Substitutions in a minibinder against an Rrf2 family transcriptional regulator

The target was an Rrf2 family transcriptional regulator from unclassified candidate division Zixibacteria.

Target sequence: MQFTRKGDYALRAMVYLADSQNSSTHTIDEISRNSKVPRHFLAKILKDLTRANLLIAVKGARGGYRLSRQASEISLLEVIEATIGQIALNLCNEGVDRCPDSETCGLYPVWDQASTAVKNIFGQTKLSSLKSK

Starting binder sequence: PSRRERRLRALRFLLRRLPPRERRRELRRLRRLSDREVREYVRALEDFEGIDLVAVVEAGGEPPGFEPEDVRDFFRDYAEEVRKRRQ

Modelled complex:
Amino acid sequence: MQFTRKGDYALRAMVYLADSQNSSTHTIDEISRNSKVPRHFLAKILKDLTRANLLIAVKGARGGYRLSRQASEISLLEVIEATIGQIALNLCNEGVDRCPDSETCGLYPVWDQASTAVKNIFGQTKLSSLKSK
Amino acid sequence: PSRRERRLRALRFLLRRLPPRERRRELRRLRRLSDREVREYVRALEDFEGIDLVAVVEAGGEPPGFEPEDVRDFFRDYAEEVRKRRQ
Repeated sequence: MQFTRKGDYALRAMVYLADSQNSSTHTIDEISRNSKVPRHFLAKILKDLTRANLLIAVKGARGGYRLSRQASEISLLEVIEATIGQIALNLCNEGVDRCPDSETCGLYPVWDQASTAVKNIFGQTKLSSLKSK
Repeated sequence: PSRRERRLRALRFLLRRLPPRERRRELRRLRRLSDREVREYVRALEDFEGIDLVAVVEAGGEPPGFEPEDVRDFFRDYAEEVRKRRQ
């Protein structure tokens, strides 16, 4: 897993939306301006977040995006994995079929522990505990 | 081929799936870009997905992460940003 610009931008957009009222919708232009996420990538990010049920896309003249749940119920881990995939520090952590020697590898437990620690940090951090300033 | 030509080929490859009118418009815009601007287009896409766009296209692969609508949004919006910077 590489923490790309896509992941960074997704977190920025979601932190902005968490700081605003959860019941209101925000247009893509509003999100772009206030989260400082480039508009040329934001539509794809919002689409991925909506497909992951982290956002609701509202059609029409008052359309836009809002959080699907309370900001206190959404973790950074959910946002990261919805956009850049599961956290795995190497191929072995992407699944047993990616590393056929994982059960006999002396290094696998260390990589597994490190990957779990990263997941715990992001999983314990909720959007409501962060500020977009 | 030059670095500019390799980058332009990769960008043209992304545009291939757009409707003909939109594809022609974006191809015209690409021809007018400076070498720096072409490099910046490619780097923006590469930094976003964490890929080597030129290498993927040259190997005959499909760059991951870009549906036709994503390509449309990128080229439309990024071209507007480049135009504003020139003013």

All structures were modeled, so every effect on binding is a prediction and not a measurement.

The first mutant changed binder F to Y at position 48 and E to V at position 69. F48, in helix 3, lay among target R5, K6, Y9, F41, K44 and I45, with backbone hydrogen bonds to T4 and K6. E69, in helix 5, formed a salt bridge with target K47. Here the pair lowered predicted binding, and the start remained the working design. The mutant could not be placed reliably on the target, and neither substitution could be blamed alone.

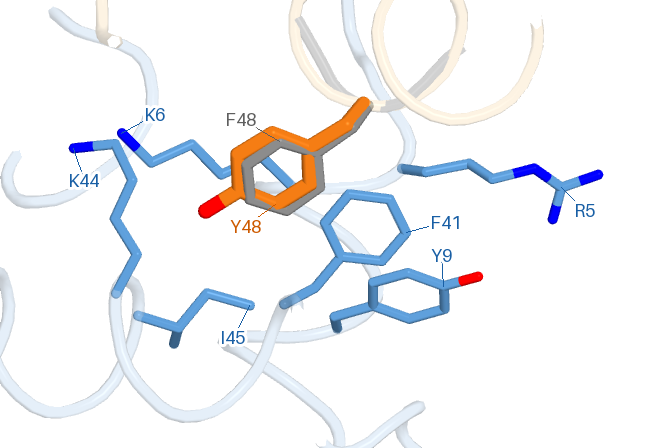
F to Y at position 48, with the old side chain gray, the new one orange, and target R5, K6, Y9, F41, K44 and I45 blue. Dashes in these pictures mark polar contacts in a single prediction; some don't hold up in repeat predictions, and the text doesn't count them.

In binder helix 5, D to N at position 73 came with Y to K at position 78. D73 had grazed target H40 and A43, while Y78 rested against H40. The resulting binder was predicted to be tighter than the working design, and both substitutions were kept. N73 settled against target H40, which K78 hardly reached. Binder D77 traded its salt bridge with target R39 for hydrogen bonds to H40, and binder L45 left target F41. A better fit around H40 may have outweighed the losses.

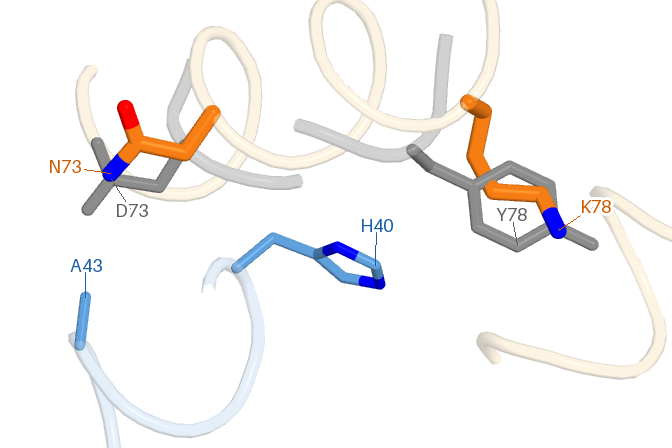
D to N at position 73 and Y to K at position 78, with target H40 and A43.

The next mutant combined D to N at position 47 with E to K at position 67. Binder D47 had shared a backbone hydrogen bond with target R5, and E67, in a loop, had skimmed target K47. I called the pair a heavy loser for predicted binding and set it aside. No dependable bound structure emerged, though removing acids and adding a lysine plausibly suited this basic surface poorly.

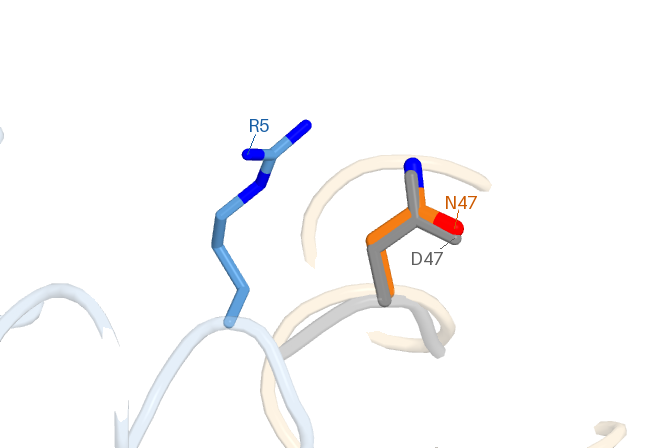
D to N at position 47, with target R5.

A to L at position 44 enlarged a helix 3 residue that leaned on target F41. For this mutant, the computed association was on par with the working design, so A44 stayed. The leucine still met F41, binder E67 gained salt bridges to target K47 and R51, and binder D77 lost a hydrogen bond to target H40. The extra bulk apparently offered no net benefit.

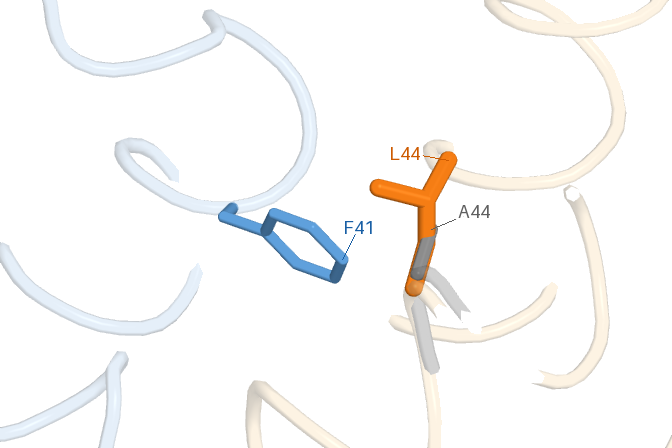
A to L at position 44, with target F41.

K to H at position 78 replaced the binder lysine at the fringe of target H40. It left a weaker binder in the prediction, and K78 was retained. The model gave no trustworthy placement, so contacts could not explain the decline.

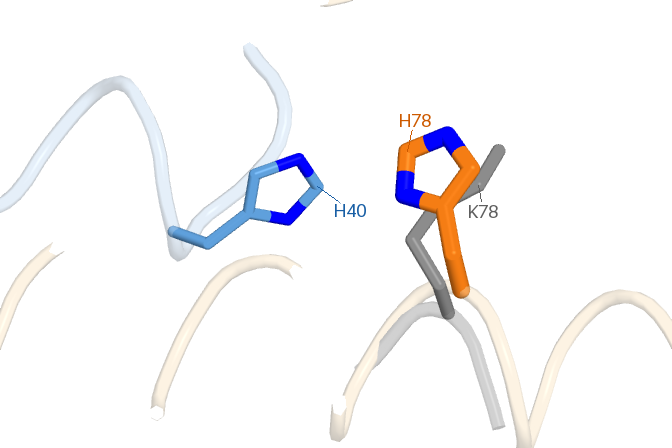
K to H at position 78, with target H40.

F to Y at position 74 was paired with D to G at position 77, both in helix 5. Binder F74 had lain against target H40 and F41, and D77 had touched and hydrogen bonded to H40. In this mutant, the modeled bond with the target was stronger than in the working design, and both were carried forward. Y74 kept the ring contacts, while G77 largely let go of H40. Binder F66 met target K44, binder E67 bridged to target K47 and R51, and binder R76 no longer sat near target R39. Better charge pairing may have helped, but the credit could not be divided.

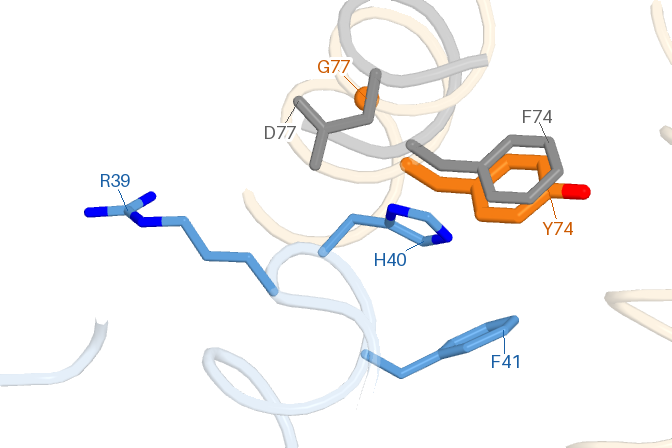
F to Y at position 74 and D to G at position 77, with target R39, H40 and F41.

Y to L at position 74 exchanged the binder ring beside target H40 and F41 for a branched aliphatic group. Here the substitution sharply lowered predicted binding and was dropped. L74 still reached both residues, although binder F66 lost target K44. Hydrophobic contact alone seemed insufficient, perhaps because a flat ring fits the two target rings better.

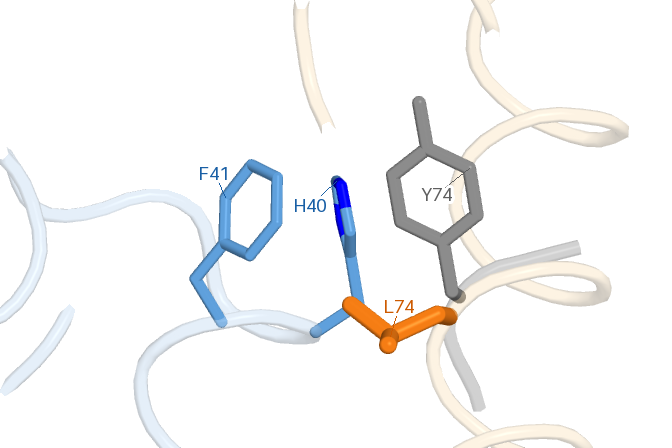
Y to L at position 74, with target H40 and F41.

In helix 3, A to V at position 44 accompanied F to Y at position 48. Both old residues had touched target F41, and F48 also met target K6, Y9, K44 and I45. The resulting binder was predicted to be far looser than the working design and was discarded. Its placement was uncertain, so crowding near F41 remained only a guess.

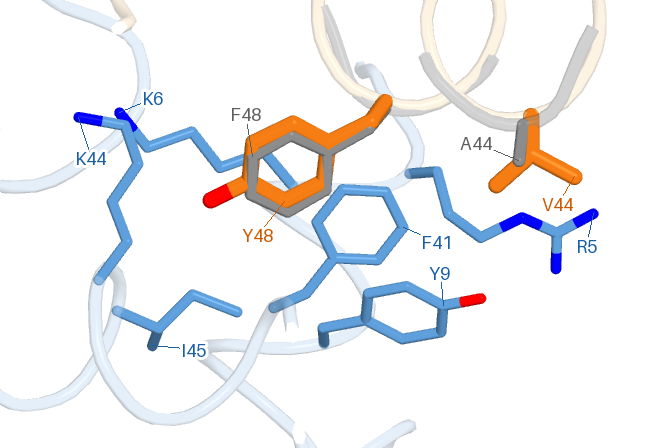
F to Y at position 48 and A to V at position 44, with target R5, K6, Y9, F41, K44 and I45.

E to Y at position 49 altered a helix 3 residue that only brushed target T4 and K44. I called it a winner for predicted binding, and it joined the working design. Y49 made the same faint contacts, and binder F66 lost its contact with target K44. The contacts did not account for the gain.

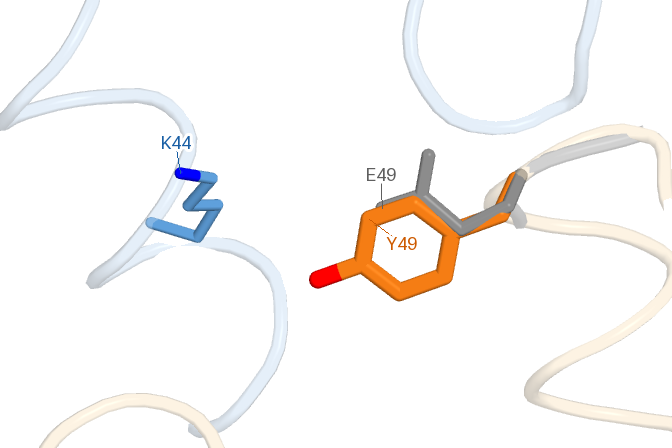
E to Y at position 49, with target K44.

F to Y at position 48 was then tried alone, on the binder ring surrounded by target K6, Y9, F41, K44 and I45. For this mutant, the computed association was strongly disfavored relative to the working design, so F48 stayed. Y48 kept the backbone hydrogen bonds but lost target K44. Binder G65 also lost its backbone hydrogen bond to K44, and binder E67 its salt bridges to target K47 and R51. This largely nonpolar pocket probably accommodated the added hydroxyl poorly.

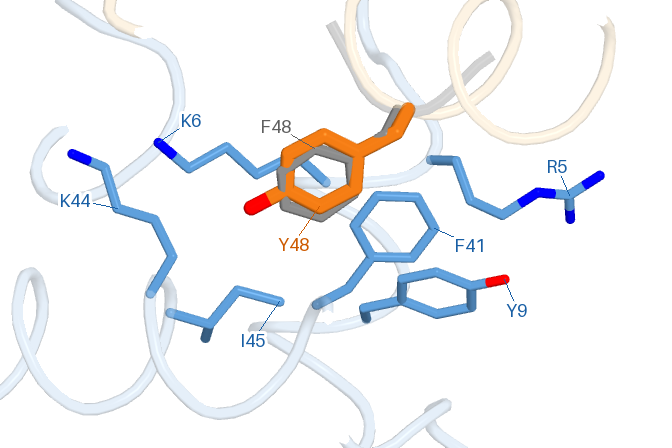
F to Y at position 48, with target R5, K6, Y9, F41, K44 and I45.

K to F at position 78 revisited the binder lysine that scarcely reached target H40. It left a stronger binder in the prediction and was adopted. F78 pressed against target H40 and F41, binder L45 regained F41, and binder Y74 reached target K44, though binder G65 lost its hydrogen bond there. The nonpolar ring likely completed an aromatic cluster. A ring alone seemed not to be enough, since the more polar histidine had fared worse than lysine in an earlier design.

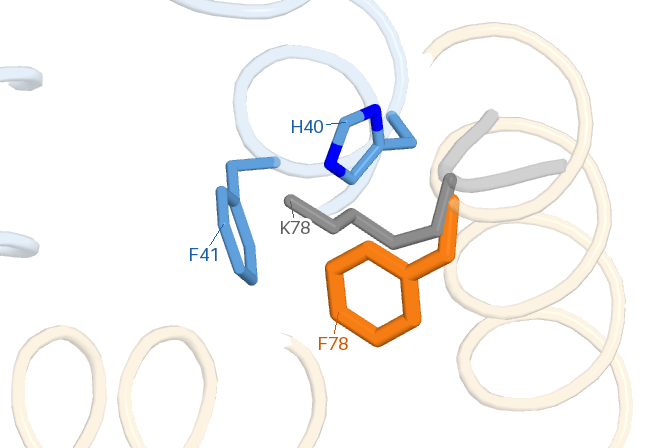
K to F at position 78, with target H40 and F41.

Y to K at position 74 replaced the binder tyrosine now touching target H40, F41 and K44. In this mutant, the modeled bond with the target was much weaker than in the working design, which stood. K74 held only F41. Binder L45, F48 and E67 lost target F41, K44 and K47, respectively. Removing the ring probably loosened the cluster, and a positive charge near target K44 may have added to the cost.

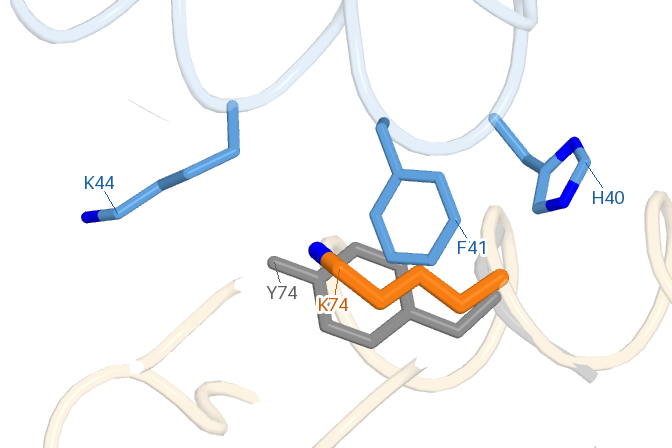
Y to K at position 74, with target H40, F41 and K44.

F to M at position 48 put a flexible chain where the binder ring met target K6, Y9, F41, K44 and I45. Here the substitution lowered expected binding and was not kept. M48 preserved most contacts but lost target K44 and the backbone hydrogen bond to T4. Methionine presumably matched the pocket's nonpolar character without filling it as phenylalanine did.

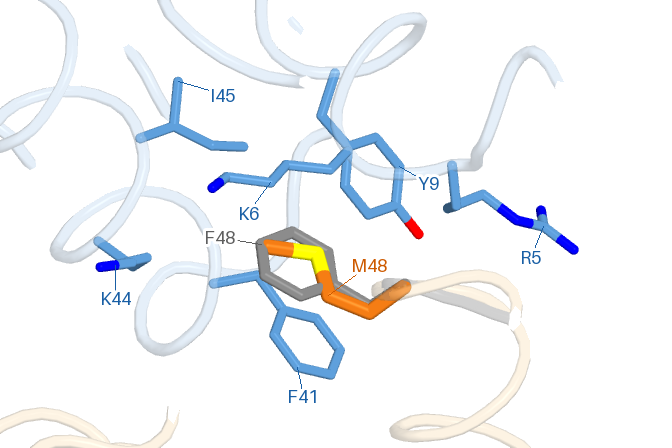
F to M at position 48, with target R5, K6, Y9, F41, K44 and I45.

Y to S at position 74 set a small polar group where the binder tyrosine contacted target H40, F41 and K44. The resulting binder was predicted to be far looser than the working design, and Y74 remained. S74 only grazed H40 and F41, binder F78 came away from both, and binder E67 lost its salt bridge to target R51. This suggested that the ring at position 74 also helped seat its neighbors.

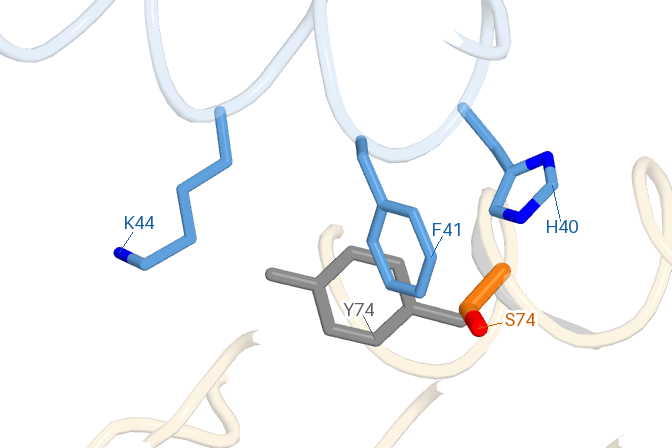
Y to S at position 74, with target H40, F41 and K44.

D to N at position 70 changed a helix 5 residue that lay against target K44 and formed salt bridges with K44 and K47. I called it a loser for predicted binding, and D70 was retained. N70 made only glancing contact with K44, and binder E67 also lost its bridges to target K47 and R51. Because asparagine is nearly the same size as aspartate, the missing charge was the likely cause.

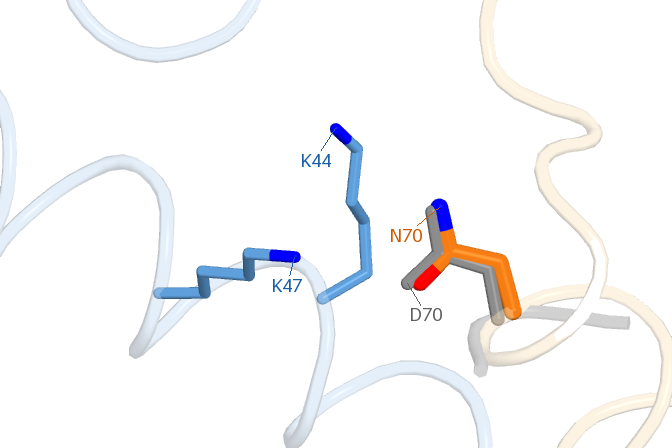
D to N at position 70, with target K44 and K47.

E to D at position 67 was combined with Y to T at position 74. Binder E67 had paired with target K47 and R51, and Y74 had met target H40, F41 and K44. For this mutant, the computed association was heavily disfavored relative to the working design, and neither was adopted. The shorter D67 reached only K47, T74 hardly met H40 and F41, and binder L45 lost target F41. Ring loss fitted the earlier results at position 74, but the shorter acid may also have contributed.

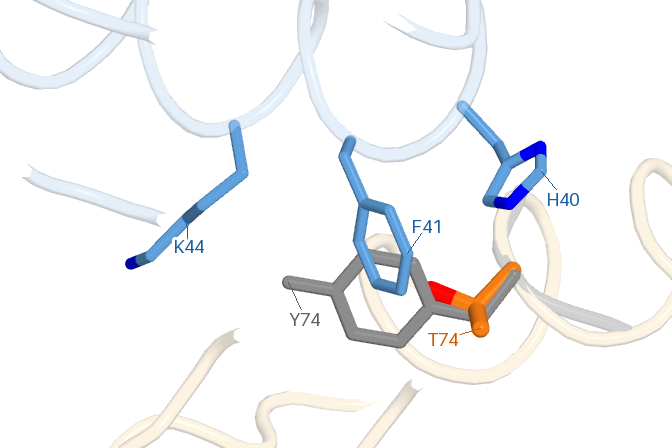
Y to T at position 74, with target H40, F41 and K44.

G to F at position 50 added a ring to a binder loop that passed lightly by target Q2 and T4. It left a much weaker binder in the prediction, so G50 stayed. F50 lay against both residues, but binder F48 lost its backbone hydrogen bond to target T4. The added bulk, or the loss of glycine's flexibility, may have shifted the nearby backbone.

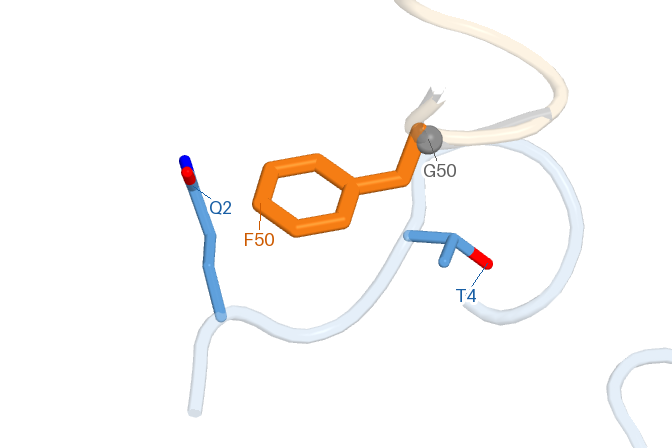
G to F at position 50, with target Q2 and T4.

The best design overall carried E to Y at position 49, D to N at position 73, F to Y at position 74, D to G at position 77 and Y to F at position 78, the last by way of lysine. It was predicted to bind far better than the start, with a confidently modeled interface.

Final binder sequence: PSRRERRLRALRFLLRRLPPRERRRELRRLRRLSDREVREYVRALEDFYGIDLVAVVEAGGEPPGFEPEDVRNYFRGFAEEVRKRRQ

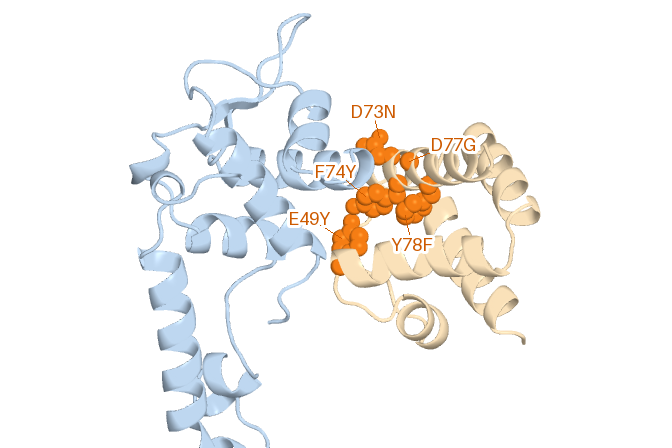
The whole final complex, with the target pale blue, the binder pale orange and side chains that differ from the start as orange spheres.

The predictions favored phenylalanine at binder position 48, seated among target K6, Y9, F41, K44 and I45, with the backbone of binder positions 47 and 48 hydrogen bonded to target T4, R5 and K6. Against target H40 and F41, they favored an aromatic ring at binder position 74 and phenylalanine at 78, flanked by binder A44, L45 and N73. Target K44, K47 and R51 were best met by acids, binder D70 and E67, with the clearer evidence for D70. Binder Y49 helped for no evident reason, while N73 and G77 were never tested alone. The changes to avoid in the binder, by these predictions, were tyrosine or methionine at 48, a bulky ring in place of G50, loss of charge at 70, a nonaromatic side chain at 74 and histidine at 78.